A binder for the small subunit of a P27 family phage terminase from Peptoniphilaceae faces a problem of mixed chemistry. The site is largely helical, and its hydrophobic side chains lie among charged and amide groups. Covering the former releases water favorably, but burying the latter is costly unless they find new partners. The binder here is a nanobody, numbered sequentially along its chain, as is the target. All structures and binding outcomes below are computed, and none is measured.

Target sequence: MAKLKKETRIKKFIEKLKSFCKDLSEDEETLAMALIEEIAFMKITMEDLKEEVNLNGVITEMTQGEYSISRENPALKSYNTTVQRYNASIKQLDEFLNKNTDINNDEEDRLKSFLVKK

Starting nanobody: QVQLQESGGGLVQAGSSLRLACAATGSTFRIKSMGWYRQAPGKQRGMVAIITRGGTTDYADSVKGRFTISRDNAKNTVYLQMNSLKPEDTATYYCHASLHILVFLIPDAEAYWGQGTQVTVSS

Predicted complex (target, then binder):
């Protein structure tokens, strides 16, 4: 299976997340873009770490002289740490985007009033 | 709470079109996105299309260019226009509503689901 370069995969995910930001002000978009770039890097890093674990297993051999020592695959620990940060950052972005929906709650109440039959 | 009612499924020949509808009732003001998921026998449920309250859409790659999701804000209803249907589109289609704009990235702890409508595409 052909694998896209990491930079290309990051750029594609950034473009996807940017599509959810079209109603933001310039200042809000600037803040969102910093978070989006961090999220996209973490997303692609997680995919690569997960692939490494799937290929090599959760336990790996480390050679020390004539002996091998079984240890946890370091990519698994890195994956778990990155997942935690990614999830927190995604929630932050979702909350940031939801502020426009709070304004839309007021408009929804207005629409309900408007739809009362004459 | 939110209740979702689907309609529009059926049996059609390949190349045909169908339009699914999902009406949301109840405490809908907190719903940030709605969409459609589908599940074929023996497969996991997967996203087909979503639309946010602000109108942003996302589609599974397998349906891009053939399916169009749209929203009628006055009726709290989302529609899925399915064109150029293929036998691999055969599935139970579930309406989905979420408290999250980034629904495809956030675990679905408080999502609402419809009961499903069958779409069967014969060759």
């Amino acid at each position: 299976m052909a694998k896209l370069k990491k930079e290309t995969r990051i750029k594609k995910f950034i473009e996807k997340l940017k599509s959810f930001c079209k109603d933001l002000s310039e200042d809000e978009e600037t803040l969102a873009m910093a978070l989006i770039e961090e999220i996209a890097f973490m997303k692609i890093t997680m995919e690569d770490l997960k692939e490494e674990v799937n290929l090599n297993g959760v336990i790996t051999e480390m050679t020390q002289g004539e002996y091998s020592i079984s240890r946890e695959n370091p990519a698994l620990k890195s994956y778990n740490t990155t997942v935690q940060r990614y999830n927190a950052s995604i929630k932050q972005l979702d909350e940031f985007l939801n502020k426009n929906t709070d304004i839309n709650n007021d408009e929804e109440d207005r629409l309900k009033s408007f739809l009362v039959k004459k | 709470q939110v209740q979702l009612q689907e309609s529009g499924g059926g049996l059609v020949q390949a190349g045909s079109s169908l339009r699914l509808a999902c009406a949301a009732t109840g405490s809908t003001f907190r719903i940030k996105s709605m969409g459609w998921y589908r599940q074929a026998p023996g497969k996991q449920r997967g996203m087909v299309a979503i639309i946010t309250r602000g109108g942003t859409t996302d589609y599974a790659d397998s349906v891009k260019g053939r399916f169009t999701i749209s929203r009628d804000n006055a009726k709290n209803t989302v529609y899925l226009q399915m064109n150029s249907l293929k036998p691999e589109d055969t599935a139970t289609y579930y309406c989905h509503a979420s408290l999250h704009i980034l629904v495809f990235l956030i675990p679905d702890a408080e999502a609402y689901w419809g009961q499903g409508t069958q779409v069967t595409v014969s060759s």

In the starting model, the binder's CDR3 loop lays Ile101, Leu102, Phe104, Leu105 and Ile106 across a patch that includes target Phe13, Phe20, Ile90, Leu93 and Leu97. Binder His100 and the backbone at 101 and 102 hydrogen-bond to target Asp94. CDR2 also covers target Phe20, and its Asp58 forms a salt bridge with target Lys16. This design is the initial running best. Substitutions always refer to the binder.

The predicted effect of Thr52 to Tyr with Ile101 to Lys is that binding gets weaker. Thr52, in CDR2, originally rests against target Phe20, and Ile101 meets target Phe20, Leu97 and Asn98. The variant cannot be placed reliably on the target. A bulky ring may crowd the first position, or a charge may suit the second poorly, but the pair does not separate these explanations.

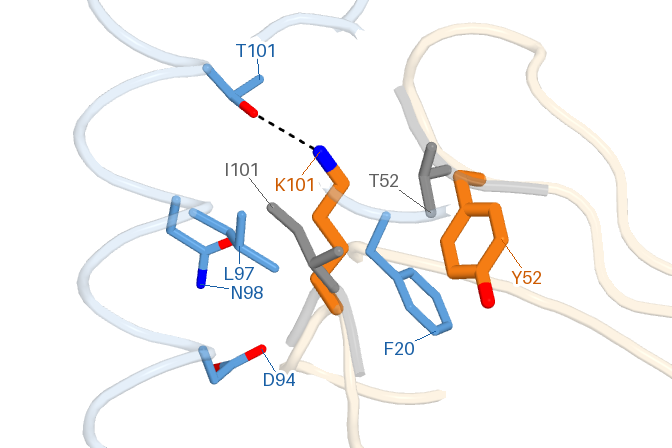
Ile101 to Lys and Thr52 to Tyr near target Phe20, Asp94 and Leu97, with old side chains gray, new ones orange and target residues blue. In every panel, a dashed line is a polar contact in that particular model; some don't hold up in repeat predictions, and the text doesn't count them.

The Ile106 to Leu variant is expected to bind about as well as the running best. Both isomers lie against target Ile90, which suggests that this contact is indifferent to where the side chain branches.

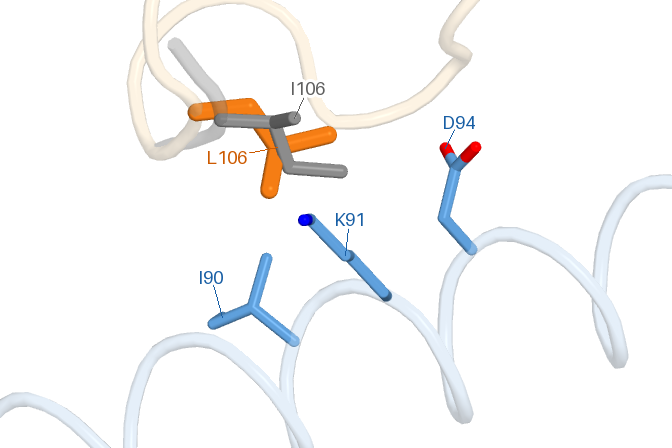
Ile106 to Leu, with target Ile90, Lys91 and Asp94.

Predicted binding after Phe29 to His with His100 to Tyr is weaker. Phe29, in CDR1, has no persistent partner, whereas His100 hydrogen-bonds to target Asp94. No dependable arrangement emerges for the variant. Disturbing that bond is a plausible cause, although neither substitution is tested alone.

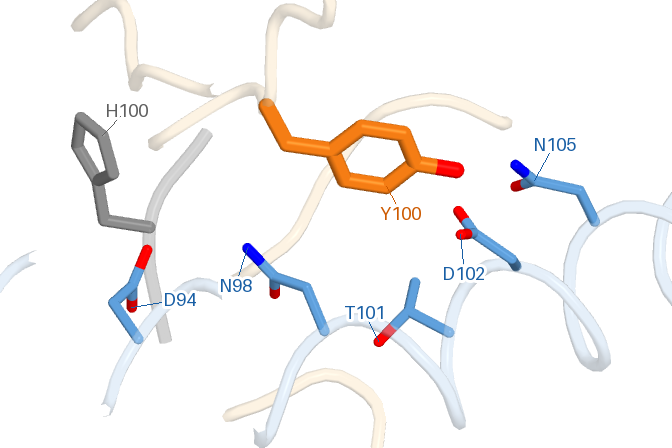
His100 to Tyr, with the variant laid onto the earlier design's pose near target Asp94 and Asn98.

Arg53 to Tyr with Ile101 to Leu leaves the modelled stability of the complex essentially unchanged. The binder shifts, and CDR2 position 53, previously unengaged, now touches and hydrogen-bonds to target Thr101. Binder Leu101 keeps target Leu97 but loses Phe20, Asn98 and the backbone bond to Asp94. Gain and loss may cancel.

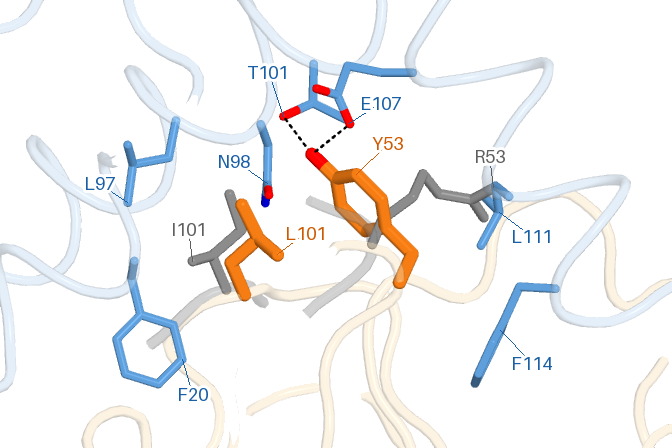
Ile101 to Leu and Arg53 to Tyr, with target Phe20, Leu97, Asn98 and Thr101.

For complex formation, Phe29 to Thr makes no appreciable predicted difference. The phenylalanine has no regular contact to give up, and the threonine only grazes target Glu107.

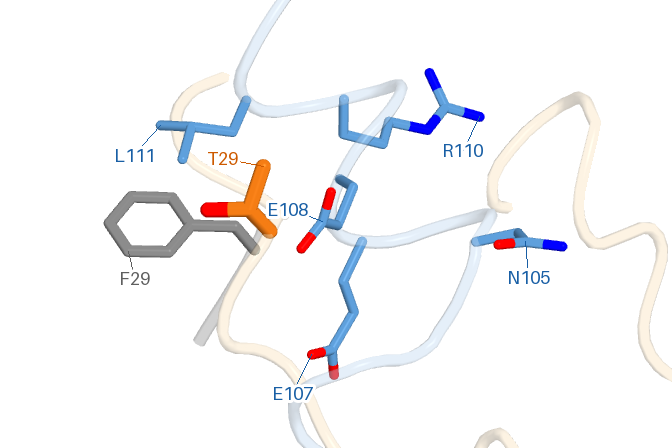
Phe29 to Thr, with target Glu107, Glu108 and Leu111.

The expected effect of Ile101 to Val is that binding gets neither stronger nor weaker. Valine retains the contacts with target Phe20, Leu97 and Asn98 and the backbone bond to Asp94, so isoleucine's extra carbon appears dispensable.

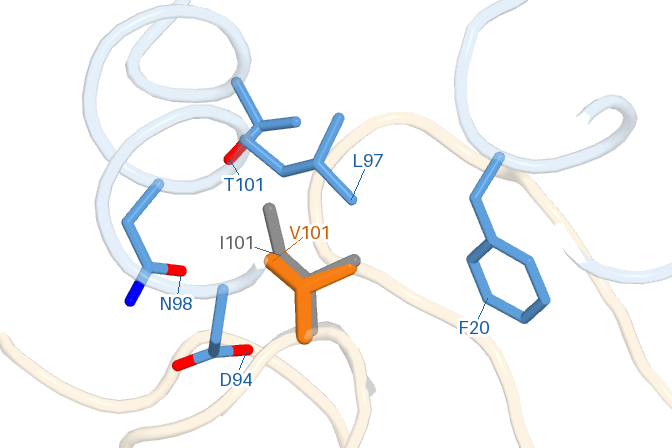
Ile101 to Val, with target Phe20, Asp94, Leu97 and Asn98.

The Thr52 to Ala variant is expected to bind about as avidly as the running best. Alanine still reaches target Phe20, implying that a small nonpolar contact suffices and the hydroxyl adds little.

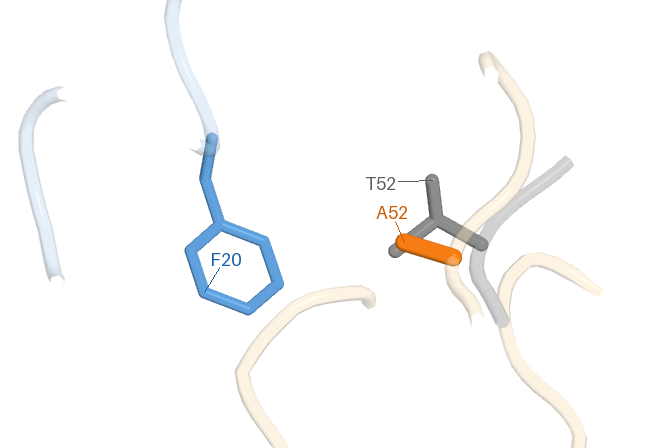
Thr52 to Ala beside target Phe20.

Computed binding after Phe29 to Tyr is about the same. The tyrosine meets target Asp106, where phenylalanine has no settled partner, but this peripheral contact brings no evident benefit. The starting design remains the running best.

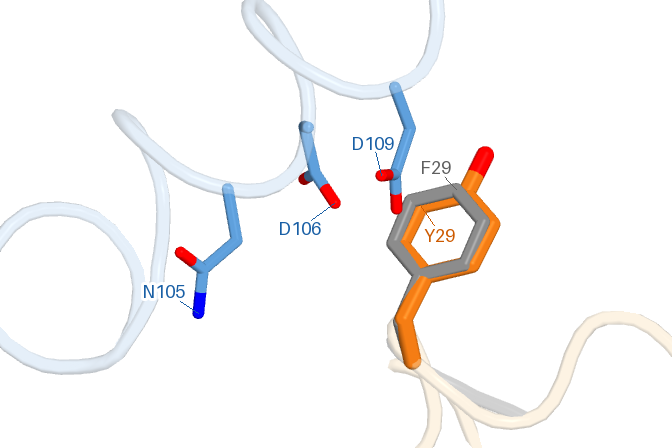
Phe29 to Tyr, with the old binder laid onto the new pose near target Asn105, Asp106 and Asp109.

Leu105 to Phe is predicted to stabilize the complex. Leucine touches target Phe13 and Ile90. Phenylalanine keeps these, extends to target Lys16, Leu17 and Phe20, and makes a backbone hydrogen bond to target Tyr86. The broad ring probably fills this hydrophobic region more completely.

The binder also resettles. Its Leu102 gains target Ile90 and its Pro107 gains target Tyr86, while its Ile50 and Ile101 leave target Phe20 and its Phe104 leaves target Lys16. This variant becomes the running best.

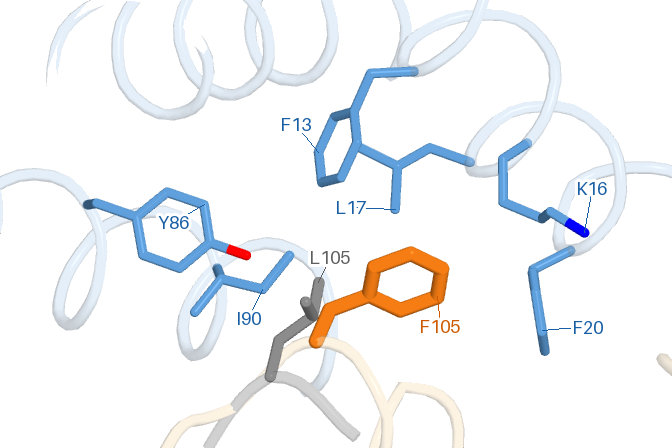
Leu105 to Phe among target Phe13, Lys16, Leu17, Phe20, Tyr86 and Ile90.

Phe29 to Leu has no notable consequence for the modelled association. A glancing contact with target Glu108 disappears and nothing replaces it, consistent with a position that contributes little.

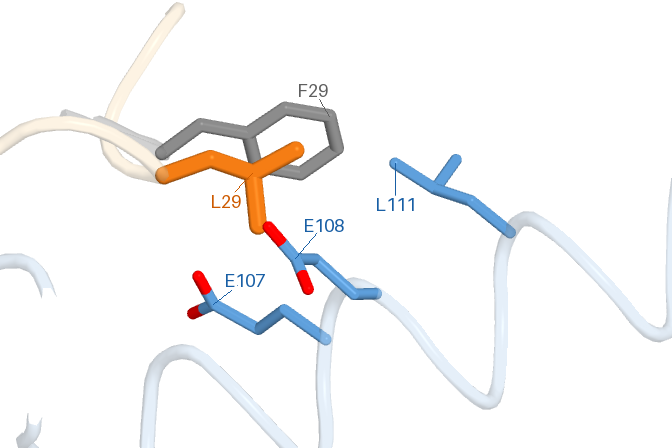
Phe29 to Leu, with target Glu107, Glu108 and Leu111.

The predicted effect of Pro107 to Ile is that binding gets stronger. Both residues lie against target Tyr86 and Asn87, but isoleucine adds a backbone hydrogen bond to Asn87. Proline has no amide hydrogen and restricts the backbone, so replacing it may let CDR3 make this bond while preserving nonpolar contact. The substitution is carried forward.

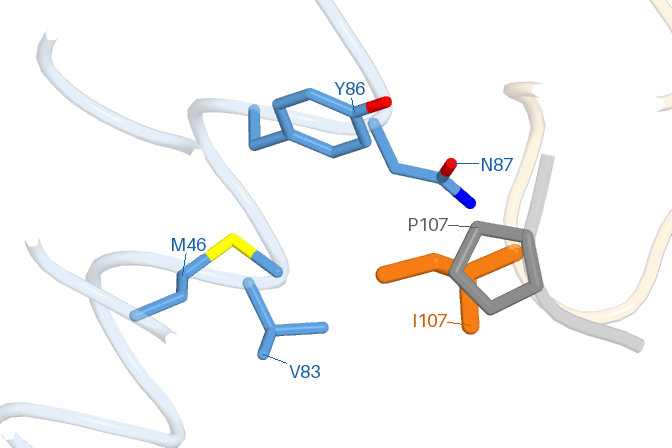
Pro107 to Ile, with target Met46, Val83, Tyr86 and Asn87.

The Phe105 to Glu variant is predicted to bind less avidly than the running best. Glutamate forms a salt bridge with target Lys43 and a hydrogen bond to Tyr86, and still touches Phe13 and Ile90, but it gives up Lys16, Leu17 and Phe20. Binder Ile107 also loses target Tyr86 and its bond to Asn87. These new polar interactions, along with some contacts gained elsewhere, apparently cannot repay the loss of the ring and the cost of removing water from a carboxylate.

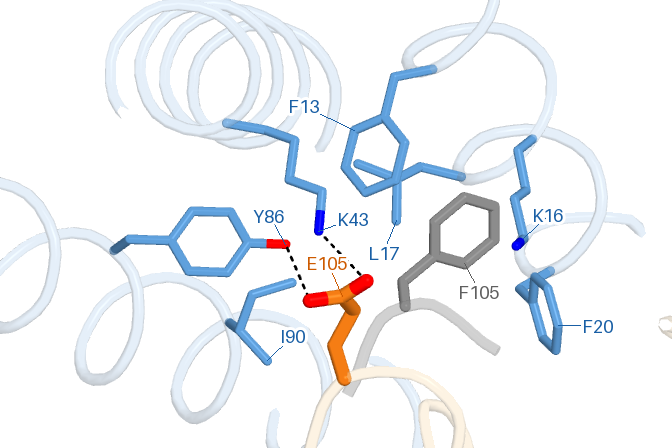
Phe105 to Glu, with target Phe13, Leu17, Phe20, Lys43, Tyr86 and Ile90.

Predicted binding after Thr56 to Glu with Ile106 to Gln is much weaker. In the running best, Thr56 of CDR2 touches target Phe20, and Ile106 lies along target Ile90, Lys91 and Asp94. The variant has no trustworthy placement. Both substitutions bring more polar groups up to hydrophobic target residues, and either could be responsible.

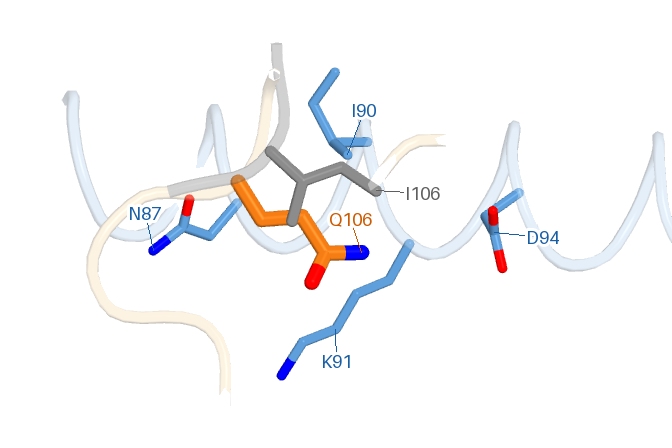
Ile106 to Gln, with target Asn87, Ile90, Lys91 and Asp94.

Asp58 to Glu with Leu99 to Asn stabilizes the modelled complex. Glutamate preserves the contact and salt bridge with target Lys16. At CDR3 position 99, faint contact with target Asp94 and Asn98 dwindles to Asn98 alone. These small differences do not explain the improvement or assign it to either substitution. Both enter the running best.

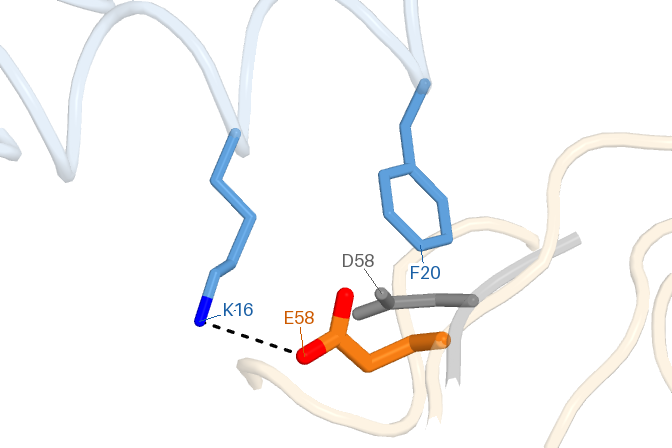
Asp58 to Glu, with target Lys16 and Phe20.

For complex formation, Glu58 to Arg with Ile101 to Asp brings a large predicted loss. Arginine touches target Lys16 and Phe20, but replaces the salt bridge with a positive charge close to the lysine. Binder Asp101 keeps the backbone bond to target Asp94 while losing Leu97 and Asn98. Contacts elsewhere are both gained and lost. Charge repulsion and reduced hydrophobic cover probably contribute, in unknown proportions.

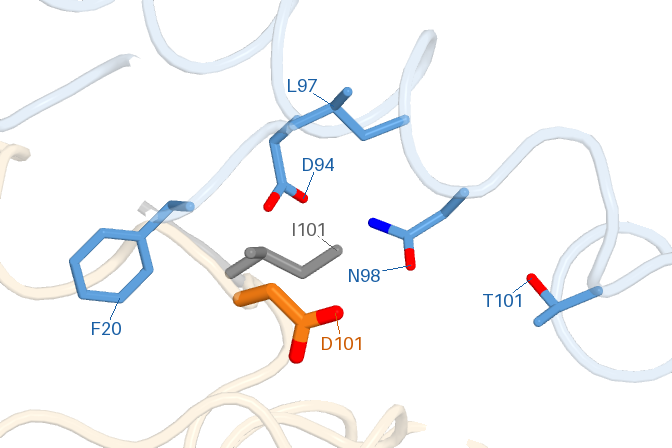
Ile101 to Asp, with target Phe20, Asp94, Leu97 and Asn98.

The expected effect of Asn99 to Asp is that binding stays about as strong. Asparagine merely brushes target Asn98 and aspartate has no lasting contact, so the charge is probably far enough from the interface to be tolerated.

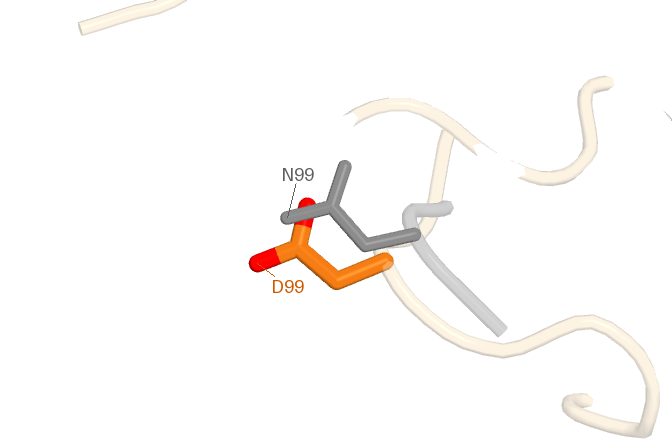
Asn99 to Asp, with no target residue close enough to be drawn.

The Leu102 to Gln variant is predicted to bind far less avidly than the running best. Leucine sits among target Phe20, Ile90, Leu93 and Leu97, with its backbone bonded to Asp94. With glutamine, the complex cannot be modelled with confidence. The two side chains are similar in size, which points to the cost of placing an amide in hydrophobic surroundings.

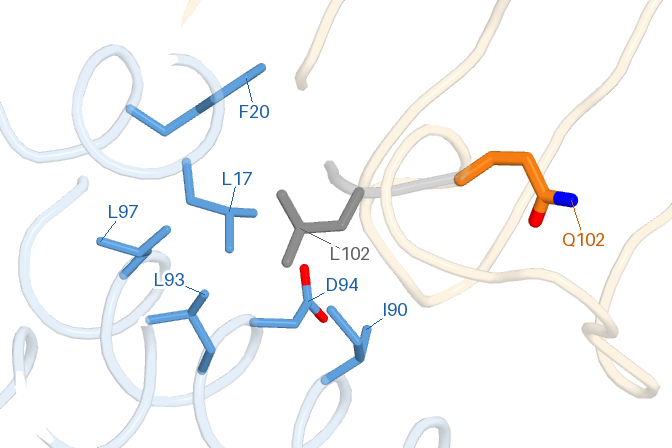
Leu102 to Gln among target Leu17, Phe20, Ile90, Leu93, Asp94 and Leu97.

Computed binding after Glu58 to Leu with Val103 to Ser is stronger. Leucine forfeits the salt bridge but stays against target Lys16, perhaps along the lysine's hydrocarbon stem. Neither residue at CDR3 position 103 consistently meets the target, while Lys32 of CDR1 gains a hydrogen bond to target Asn98. The credit cannot be divided, but the salt bridge appears dispensable. Both substitutions are kept.

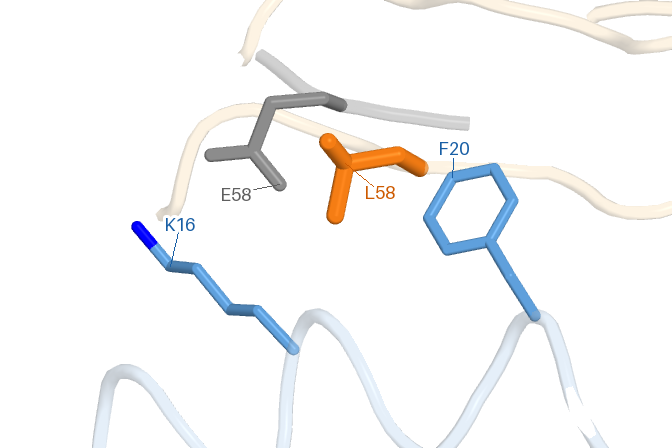
Glu58 to Leu, with target Lys16 and Phe20.

This variant is the best overall, with a confidently modelled interface and far better predicted binding than the start. Its net substitutions are Asp58 to Leu, Leu99 to Asn, Val103 to Ser, Leu105 to Phe and Pro107 to Ile.

Final nanobody: QVQLQESGGGLVQAGSSLRLACAATGSTFRIKSMGWYRQAPGKQRGMVAIITRGGTTLYADSVKGRFTISRDNAKNTVYLQMNSLKPEDTATYYCHASNHILSFFIIDAEAYWGQGTQVTVSS

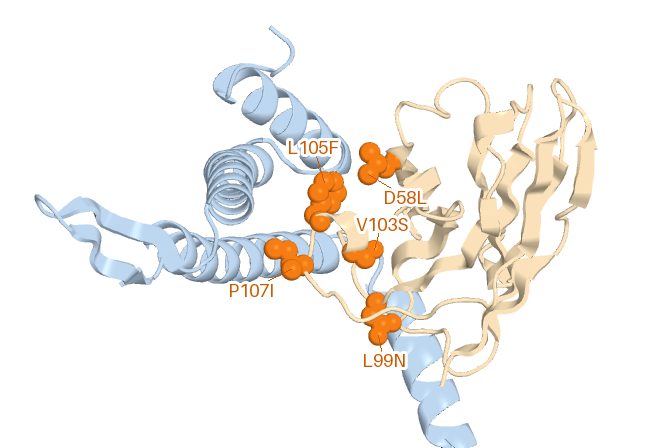
The whole final complex, with the target pale blue, the binder pale orange and side chains that differ from the start as orange spheres.

The predictions favor a binder whose CDR3 covers the target's hydrophobic patch. Binder position 102 suits leucine against target Leu17, Phe20, Ile90, Leu93 and Leu97, and position 105 prefers phenylalanine to leucine or glutamate beside target Phe13. Aliphatic residues suit binder positions 101 and 106, with some freedom of shape, and isoleucine outperforms proline at 107. Hydrogen bonds accompany this core, from binder His100 and the backbone at 101 and 102 to target Asp94, and from the backbone at 105 and 107 to target Tyr86 and Asn87, respectively.

At the margins, binder position 52 needs only a small side chain, 58 accepts an acid or leucine beside target Lys16, and 29 and 99 tolerate variety. The clearest things to avoid are an amide at binder position 102 and a carboxylate at 105, even one that gains a salt bridge. Paired substitutions also argue, less conclusively, against charge at binder positions 56 and 101, glutamine at 106, tyrosine at 52 or 100, and a positive residue at 58.